Side-chain recognition between a nanobody and an SMP domain-containing protein

A surface built from helices and loops asks a binder to cover nonpolar side chains without stranding the polar groups among them. The site on this SMP domain-containing protein from Sordariomycetidae posed that problem, mixing aliphatic and aromatic residues with hydroxyls, charges and exposed backbone. All structures and binding effects described here were model predictions, and experiments might show otherwise.

Target: MSTTEQQQLPSREELQQRAVEGHPITTDEVSKIAKTEAELTDGRGPIAGGVAATAQSLKAKQEHFIEVASEVSHKPVNEVTREDAAAVESAEARLLGHRPPKGSTAATIQSIADKNERLMSETKEES

Starting nanobody: QVQLQESGGGLVQAGGSLRLSCAASGNISSNYSMGWYRQAPGKEREFVAAIVGEGLTNYADSVKGRFTISRDNAKNTVYLQMNSLKPEDTAVYYCASFGPYYWGQGTQVTVSS

Structure prediction before any mutation:
């Protein structure tokens, strides 16, 4: 069996990068991380702010972002609203820990929503 | 764990065309942004184009009307069709998922005058 240190715990940075890249953090993976962390701390149970807690938090944020982005991505392009963009931005920012940059899912949807809003203004009564 | 592999770069005359491809080796949800960024020598990486879902696209002003981003979800592949190329388009082109958060290795595009 392995006789070396049980240092197979991913870093928080690795987990963050994975979640940001859209790779699923699974329930099984969180459970394995929790077991490993408990062994390394010589204690029972998870630690607040530890790697397992981080993994669970990122999994939840990732799942929420997927849900919100999926809802918007299935809309006709001309029906994408600024409210849609705000919802996606909130979910993405929570996952990232900062405002989504240019080229992000939220930024792309915001650009579309702004175009739709401008077109709607331009089609108001001609006078 | 996911690898992004760019291809299709090379040397082309001004006014010419190239088509870049980016194949993903793992599952990337189509609900996330995938796109192209570029970096010319001595400059910061800049956004070129992004796609969310099947048709939610955004382009940098400098490439609008000349470049077209598309994707083939069955192949987990994103494409950048580059037409009317200019020497200013010379750069290393990077495929990225989720905006700038995951990068491929890059492919060189050189546009000669």

Numbering ran sequentially along each chain, not by an antibody scheme. Each candidate was made from, and compared with, the best design so far, called the incumbent.

The first candidate was L56T+F98I. Binder L56, in CDR2, had touched target S73, V77 and I112, while F98, in CDR3, had met target V20, F65 and L96. Predicted affinity was far lower, and no reliable pose emerged. Both substitutions removed nonpolar surface, but their effects could not be separated.

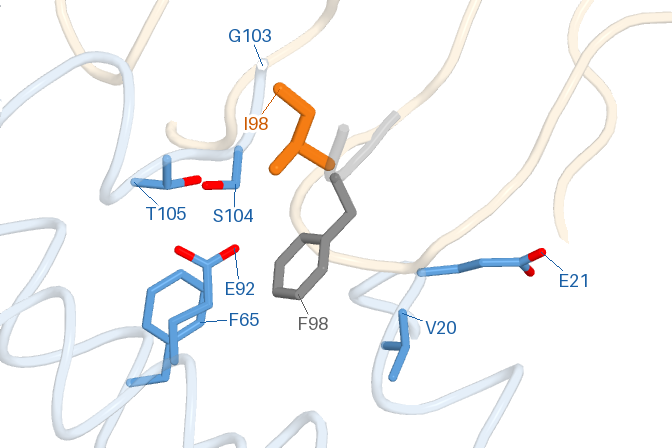
F98I, overlaid on the earlier pose near target V20, F65 and E92, with the old side chain gray, the new one orange and target residues blue. Throughout, dashed lines are the polar contacts of just the one model drawn; the discussion ignores those that don't recur across predictions.

G99A added a methyl group to a CDR3 residue that had only grazed target G103 and S104. It was predicted to be harmless, with no real gain, and the incumbent stayed. The alanine brushed target P101, suggesting room for a methyl but little for it to bury.

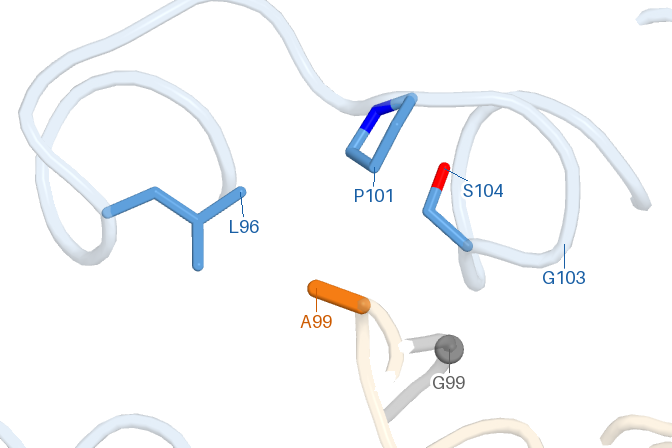
G99A with target L96, P101, G103 and S104.

In S33P+Y101R, the CDR1 serine had hydrogen-bonded to target G103 and T105, and the CDR3 tyrosine had lain against target V20, L96 and P101. The pair was far inferior by the score and could not be placed confidently. Proline lacks a backbone NH, and arginine brought charge to a nonpolar patch; either could have been responsible.

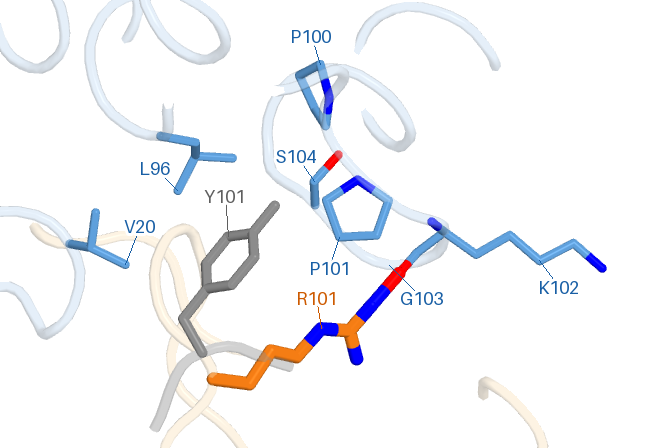
Y101R with target V20, L96 and P101.

Y32G removed a CDR1 ring that had rested against target G22, F65 and I66. This was predicted to be very harmful. No dependable complex formed in the model, probably because glycine left that surface uncovered and loosened the loop.

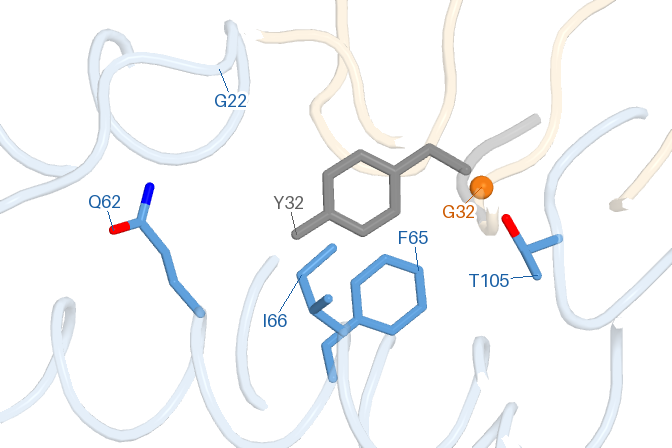
Y32G with target G22, F65 and I66.

V52L lengthened a CDR2 side chain in contact with target T105 and T108. Predicted affinity fell sharply, and the binding geometry became uncertain. Since leucine is also nonpolar, shape was the likelier problem.

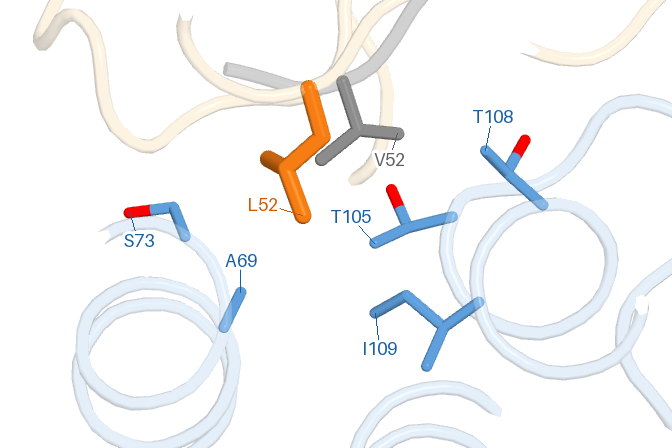
V52L with target T105, T108 and I109.

V52N offered the same two target threonines an amide instead. It too was far inferior by the score, without a trustworthy pose. Leucine and asparagine both branch farther from the backbone than valine, so the space may have suited its compact shape.

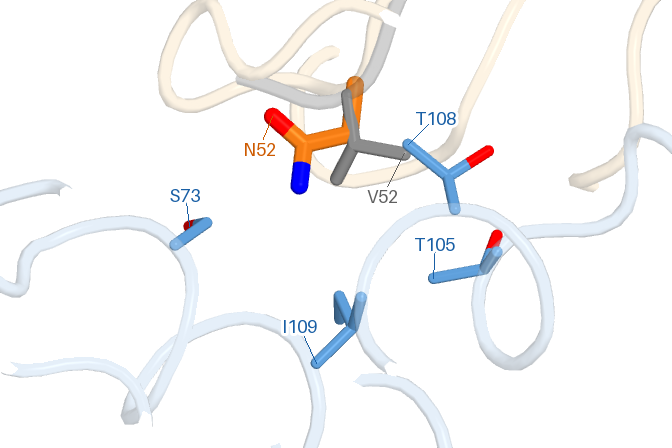
V52N, overlaid on the earlier pose near target T105, T108 and I109.

S33Y+G99E enlarged two small binder residues beside the target loop at G103 and S104. The combination was predicted to be strongly harmful and gave no credible arrangement. Crowding was plausible, though neither substitution was tested alone.

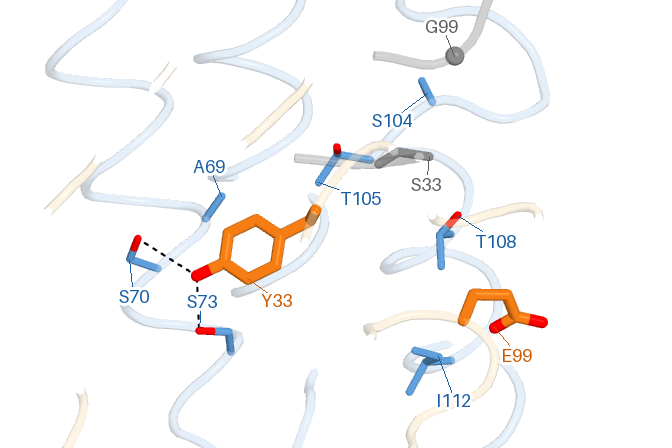
S33Y+G99E with target S104, T105 and T108.

S29N altered a CDR1 residue that had made no lasting target contact. Predicted affinity was much higher, and this candidate became the incumbent. The asparagine reached target I66, while binder Y32 gained contacts with target V20 and E21 and a hydrogen bond to Q62, although binder Y101 left target V20. The benefit may have come largely from better seating of CDR1.

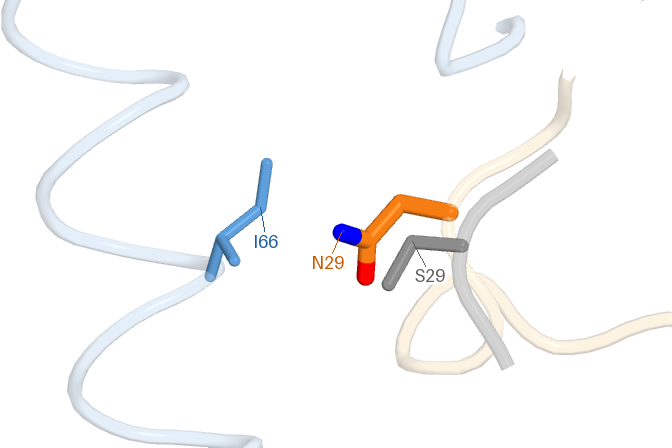
S29N with target I66.

N58D introduced a charge in CDR2, where the amide had touched target T108 and hydrogen-bonded to S111. It was superior by the score and was carried forward. The aspartate kept the hydrogen bond, met target I112 and formed a salt bridge with K115, which also bonded to the backbone of binder Y59. Charge pairing probably outweighed the contacts that binder F47 and L56 lost.

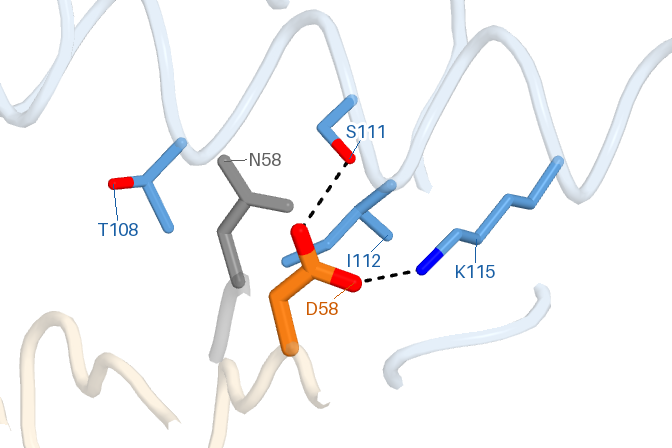
N58D with target S111, I112 and K115.

Y32N replaced a tyrosine that by then touched target V20, E21, G22, F65, I66 and L95 and hydrogen-bonded to Q62 and the A19 backbone. Predicted affinity was far lower, with no well-defined pose. A short amide presumably could not span that pocket.

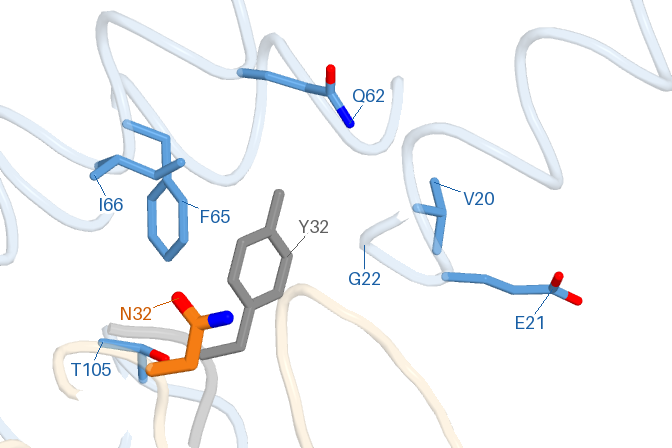
Y32N with target V20, Q62, F65 and I66.

In L56N+Y102K, the leucine had covered target V72, S73, V77, V80 and I109, and the CDR3 tyrosine had hydrogen-bonded to target Q17 and E21. The candidate was far inferior by the score. The pose shifted, with binder N56 touching only target I112 and binder K102 forming a salt bridge to target E21. That ion pair apparently could not offset the packing and hydrogen bonds lost.

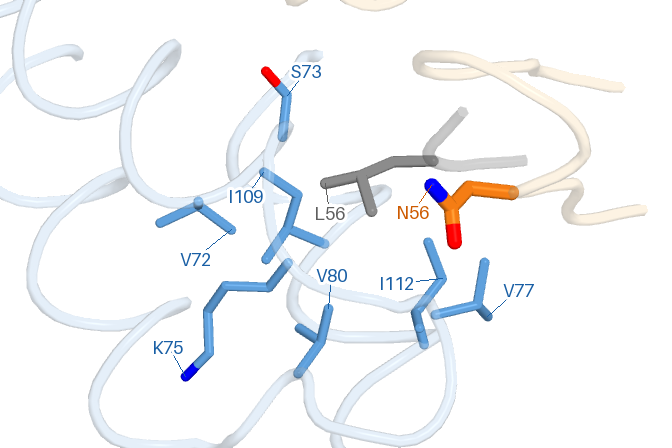
L56N with target V72, V77, V80 and I112.

G26S+Y32K changed a CDR1 glycine that had skimmed target H23, together with the tyrosine against target F65 and I66. The pair was predicted to be very harmful. The serine found no steady partner, and the lysine only grazed target G22 and T105. Loss of the ring was the likely cause, although G26S was never isolated.

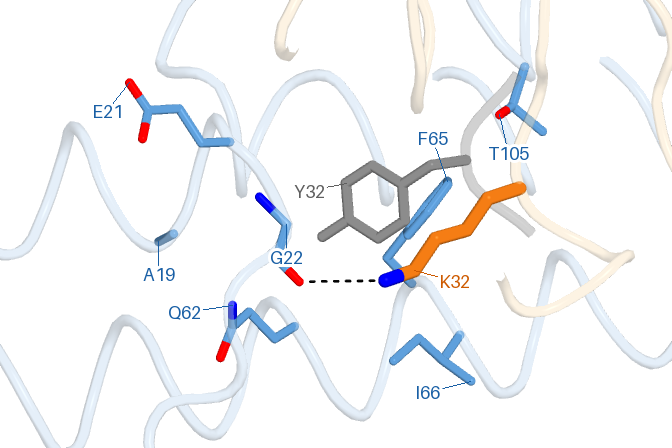
Y32K with target G22, F65, I66 and T105.

Y32H put a smaller, more polar ring in the same target pocket. By the score it was far inferior. Histidine retained only target F65, and binder N29 lost its backbone hydrogen bond to target G22. Aromatic character alone seemed insufficient without tyrosine's reach and hydroxyl.

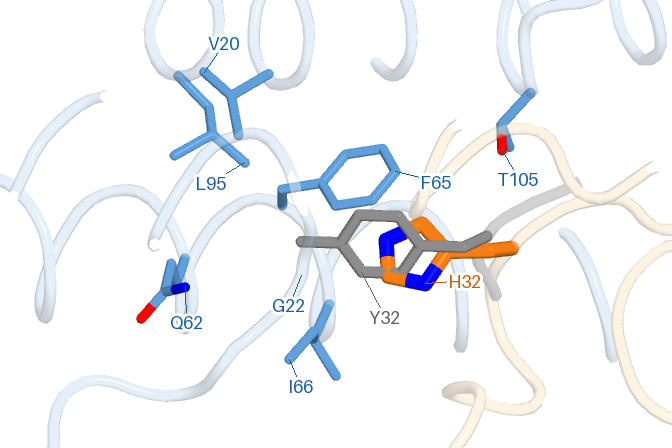
Y32H with target Q62, F65 and I66.

In I28V+N29P, both CDR1 residues had engaged target G22, the asparagine through a backbone hydrogen bond, and N29 had also touched target I66. Predicted affinity dropped steeply. Neither replacement held a steady contact. Proline's missing NH and restricted backbone offered one explanation, and valine's shorter reach another.

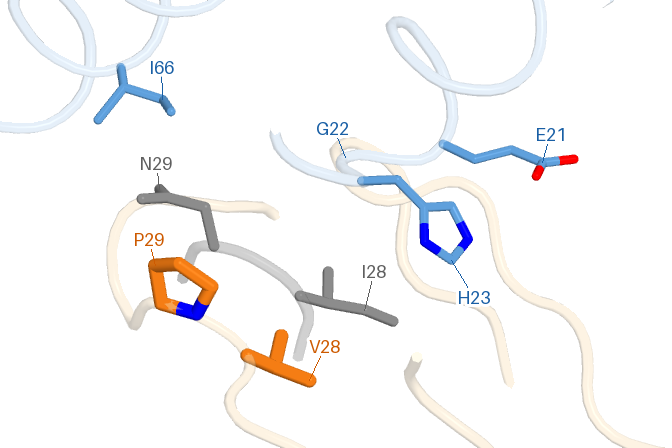
I28V+N29P with target G22, H23 and I66.

L56R+G99N changed the leucine against target V72, V77 and V80 and the glycine now just reaching target V20 and E21. It was predicted to be highly harmful, and the model found no convincing pose. Charge among the valines or crowding in CDR3 could have explained this.

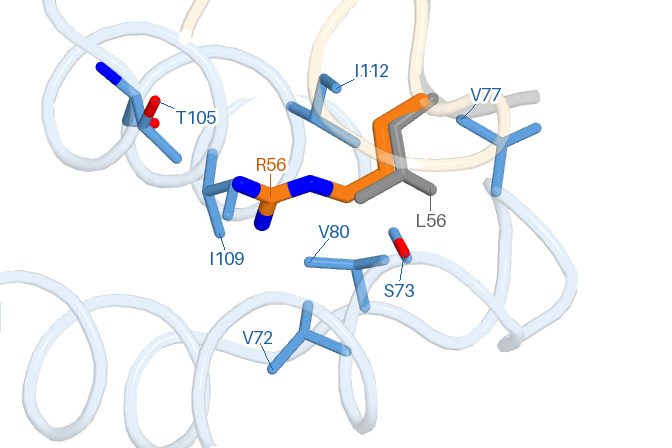
L56R, overlaid on the earlier pose near target V72, V77 and V80.

N31Y+Y32W enlarged the pocket tyrosine and its CDR1 neighbor, which had touched target A69 and S70 and hydrogen-bonded to S73. Predicted affinity was lower, though less drastically than with the other replacements of Y32. Binder Y31 hydrogen-bonded to target S70 instead. The tryptophan retained target V20, G22, F65 and L95 and bonded to the V20 backbone, but lost the bonds to A19 and Q62. A large ring may have preserved part of the fit, though the two effects were entangled.

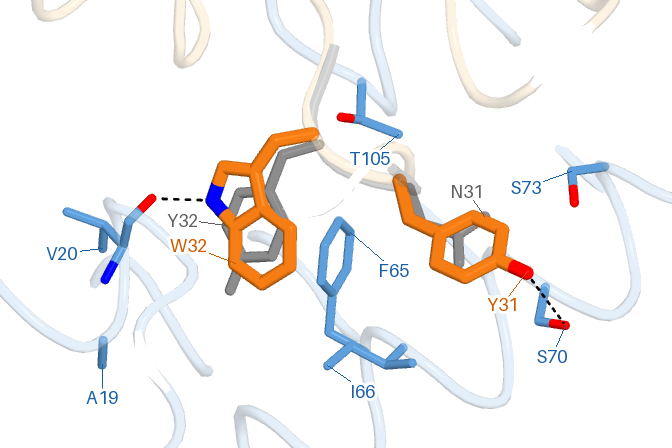
N31Y+Y32W with target V20, F65, I66 and S70.

S33V+G55R replaced the serine bonded to target G103 and T105 and a CDR2 glycine at the edge of target V77. The pair was predicted to be helpful and became the incumbent. Valine gave up the G103 bond but kept the backbone bond to target T105 and added contact with S104 and T108. Arginine hydrogen-bonded to the backbone of target K75. Either the extra packing or the new bond could have supplied the gain.

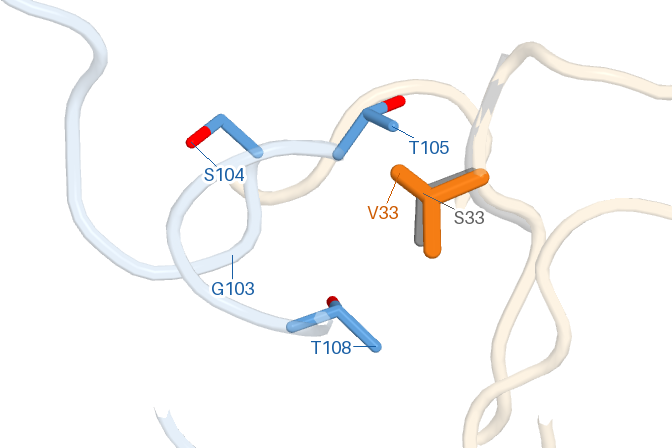
S33V with target S104, T105 and T108.

N29D placed a carboxylate on the binder residue that touched target I66 and shared a backbone hydrogen bond with G22. Predicted affinity was about unchanged, so the incumbent stood. Both interactions persisted, suggesting that size and backbone geometry mattered more here than charge.

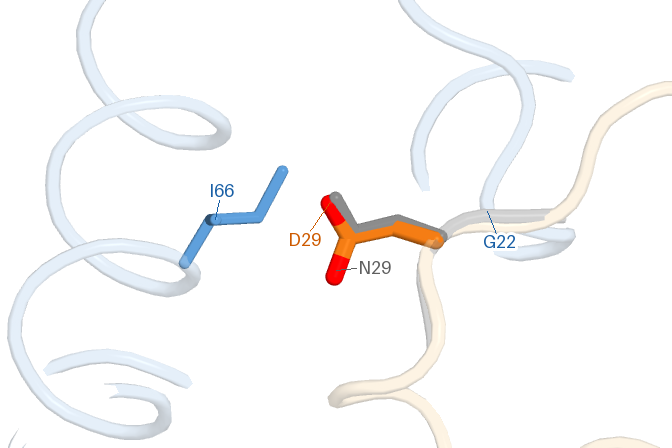
N29D with target G22 and I66.

The best design overall carried S29N+S33V+G55R+N58D. It was far superior to the start by the score, and its interface was predicted with confidence.

Final nanobody: QVQLQESGGGLVQAGGSLRLSCAASGNINSNYVMGWYRQAPGKEREFVAAIVGERLTDYADSVKGRFTISRDNAKNTVYLQMNSLKPEDTAVYYCASFGPYYWGQGTQVTVSS

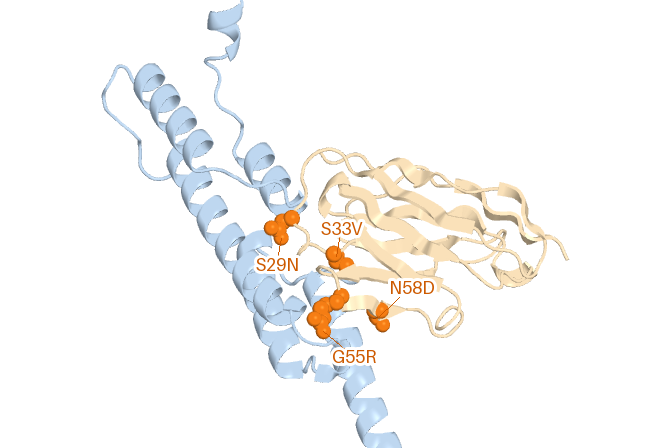
The final complex, with the target pale blue, the binder pale orange and side chains that differ from the start as orange spheres.

For this target, the predictions favored tyrosine at binder position 32, covering target V20, F65, I66 and L95 while hydrogen-bonding to A19 and Q62. They also favored asparagine or aspartate at 29, compact valine at 52 against target T105 and T108, and aspartate at 58 facing target K115. Valine at 33 and arginine at 55 were supported only as a pair. Binder L56 and F98 covered nonpolar patches and appeared worth keeping, although they were changed only in combinations. The clearest things to avoid were smaller residues at 32 and leucine or asparagine at 52. Paired substitutions also cast doubt on proline at 29 or 33, polar residues at 56, and anything larger than alanine at 99.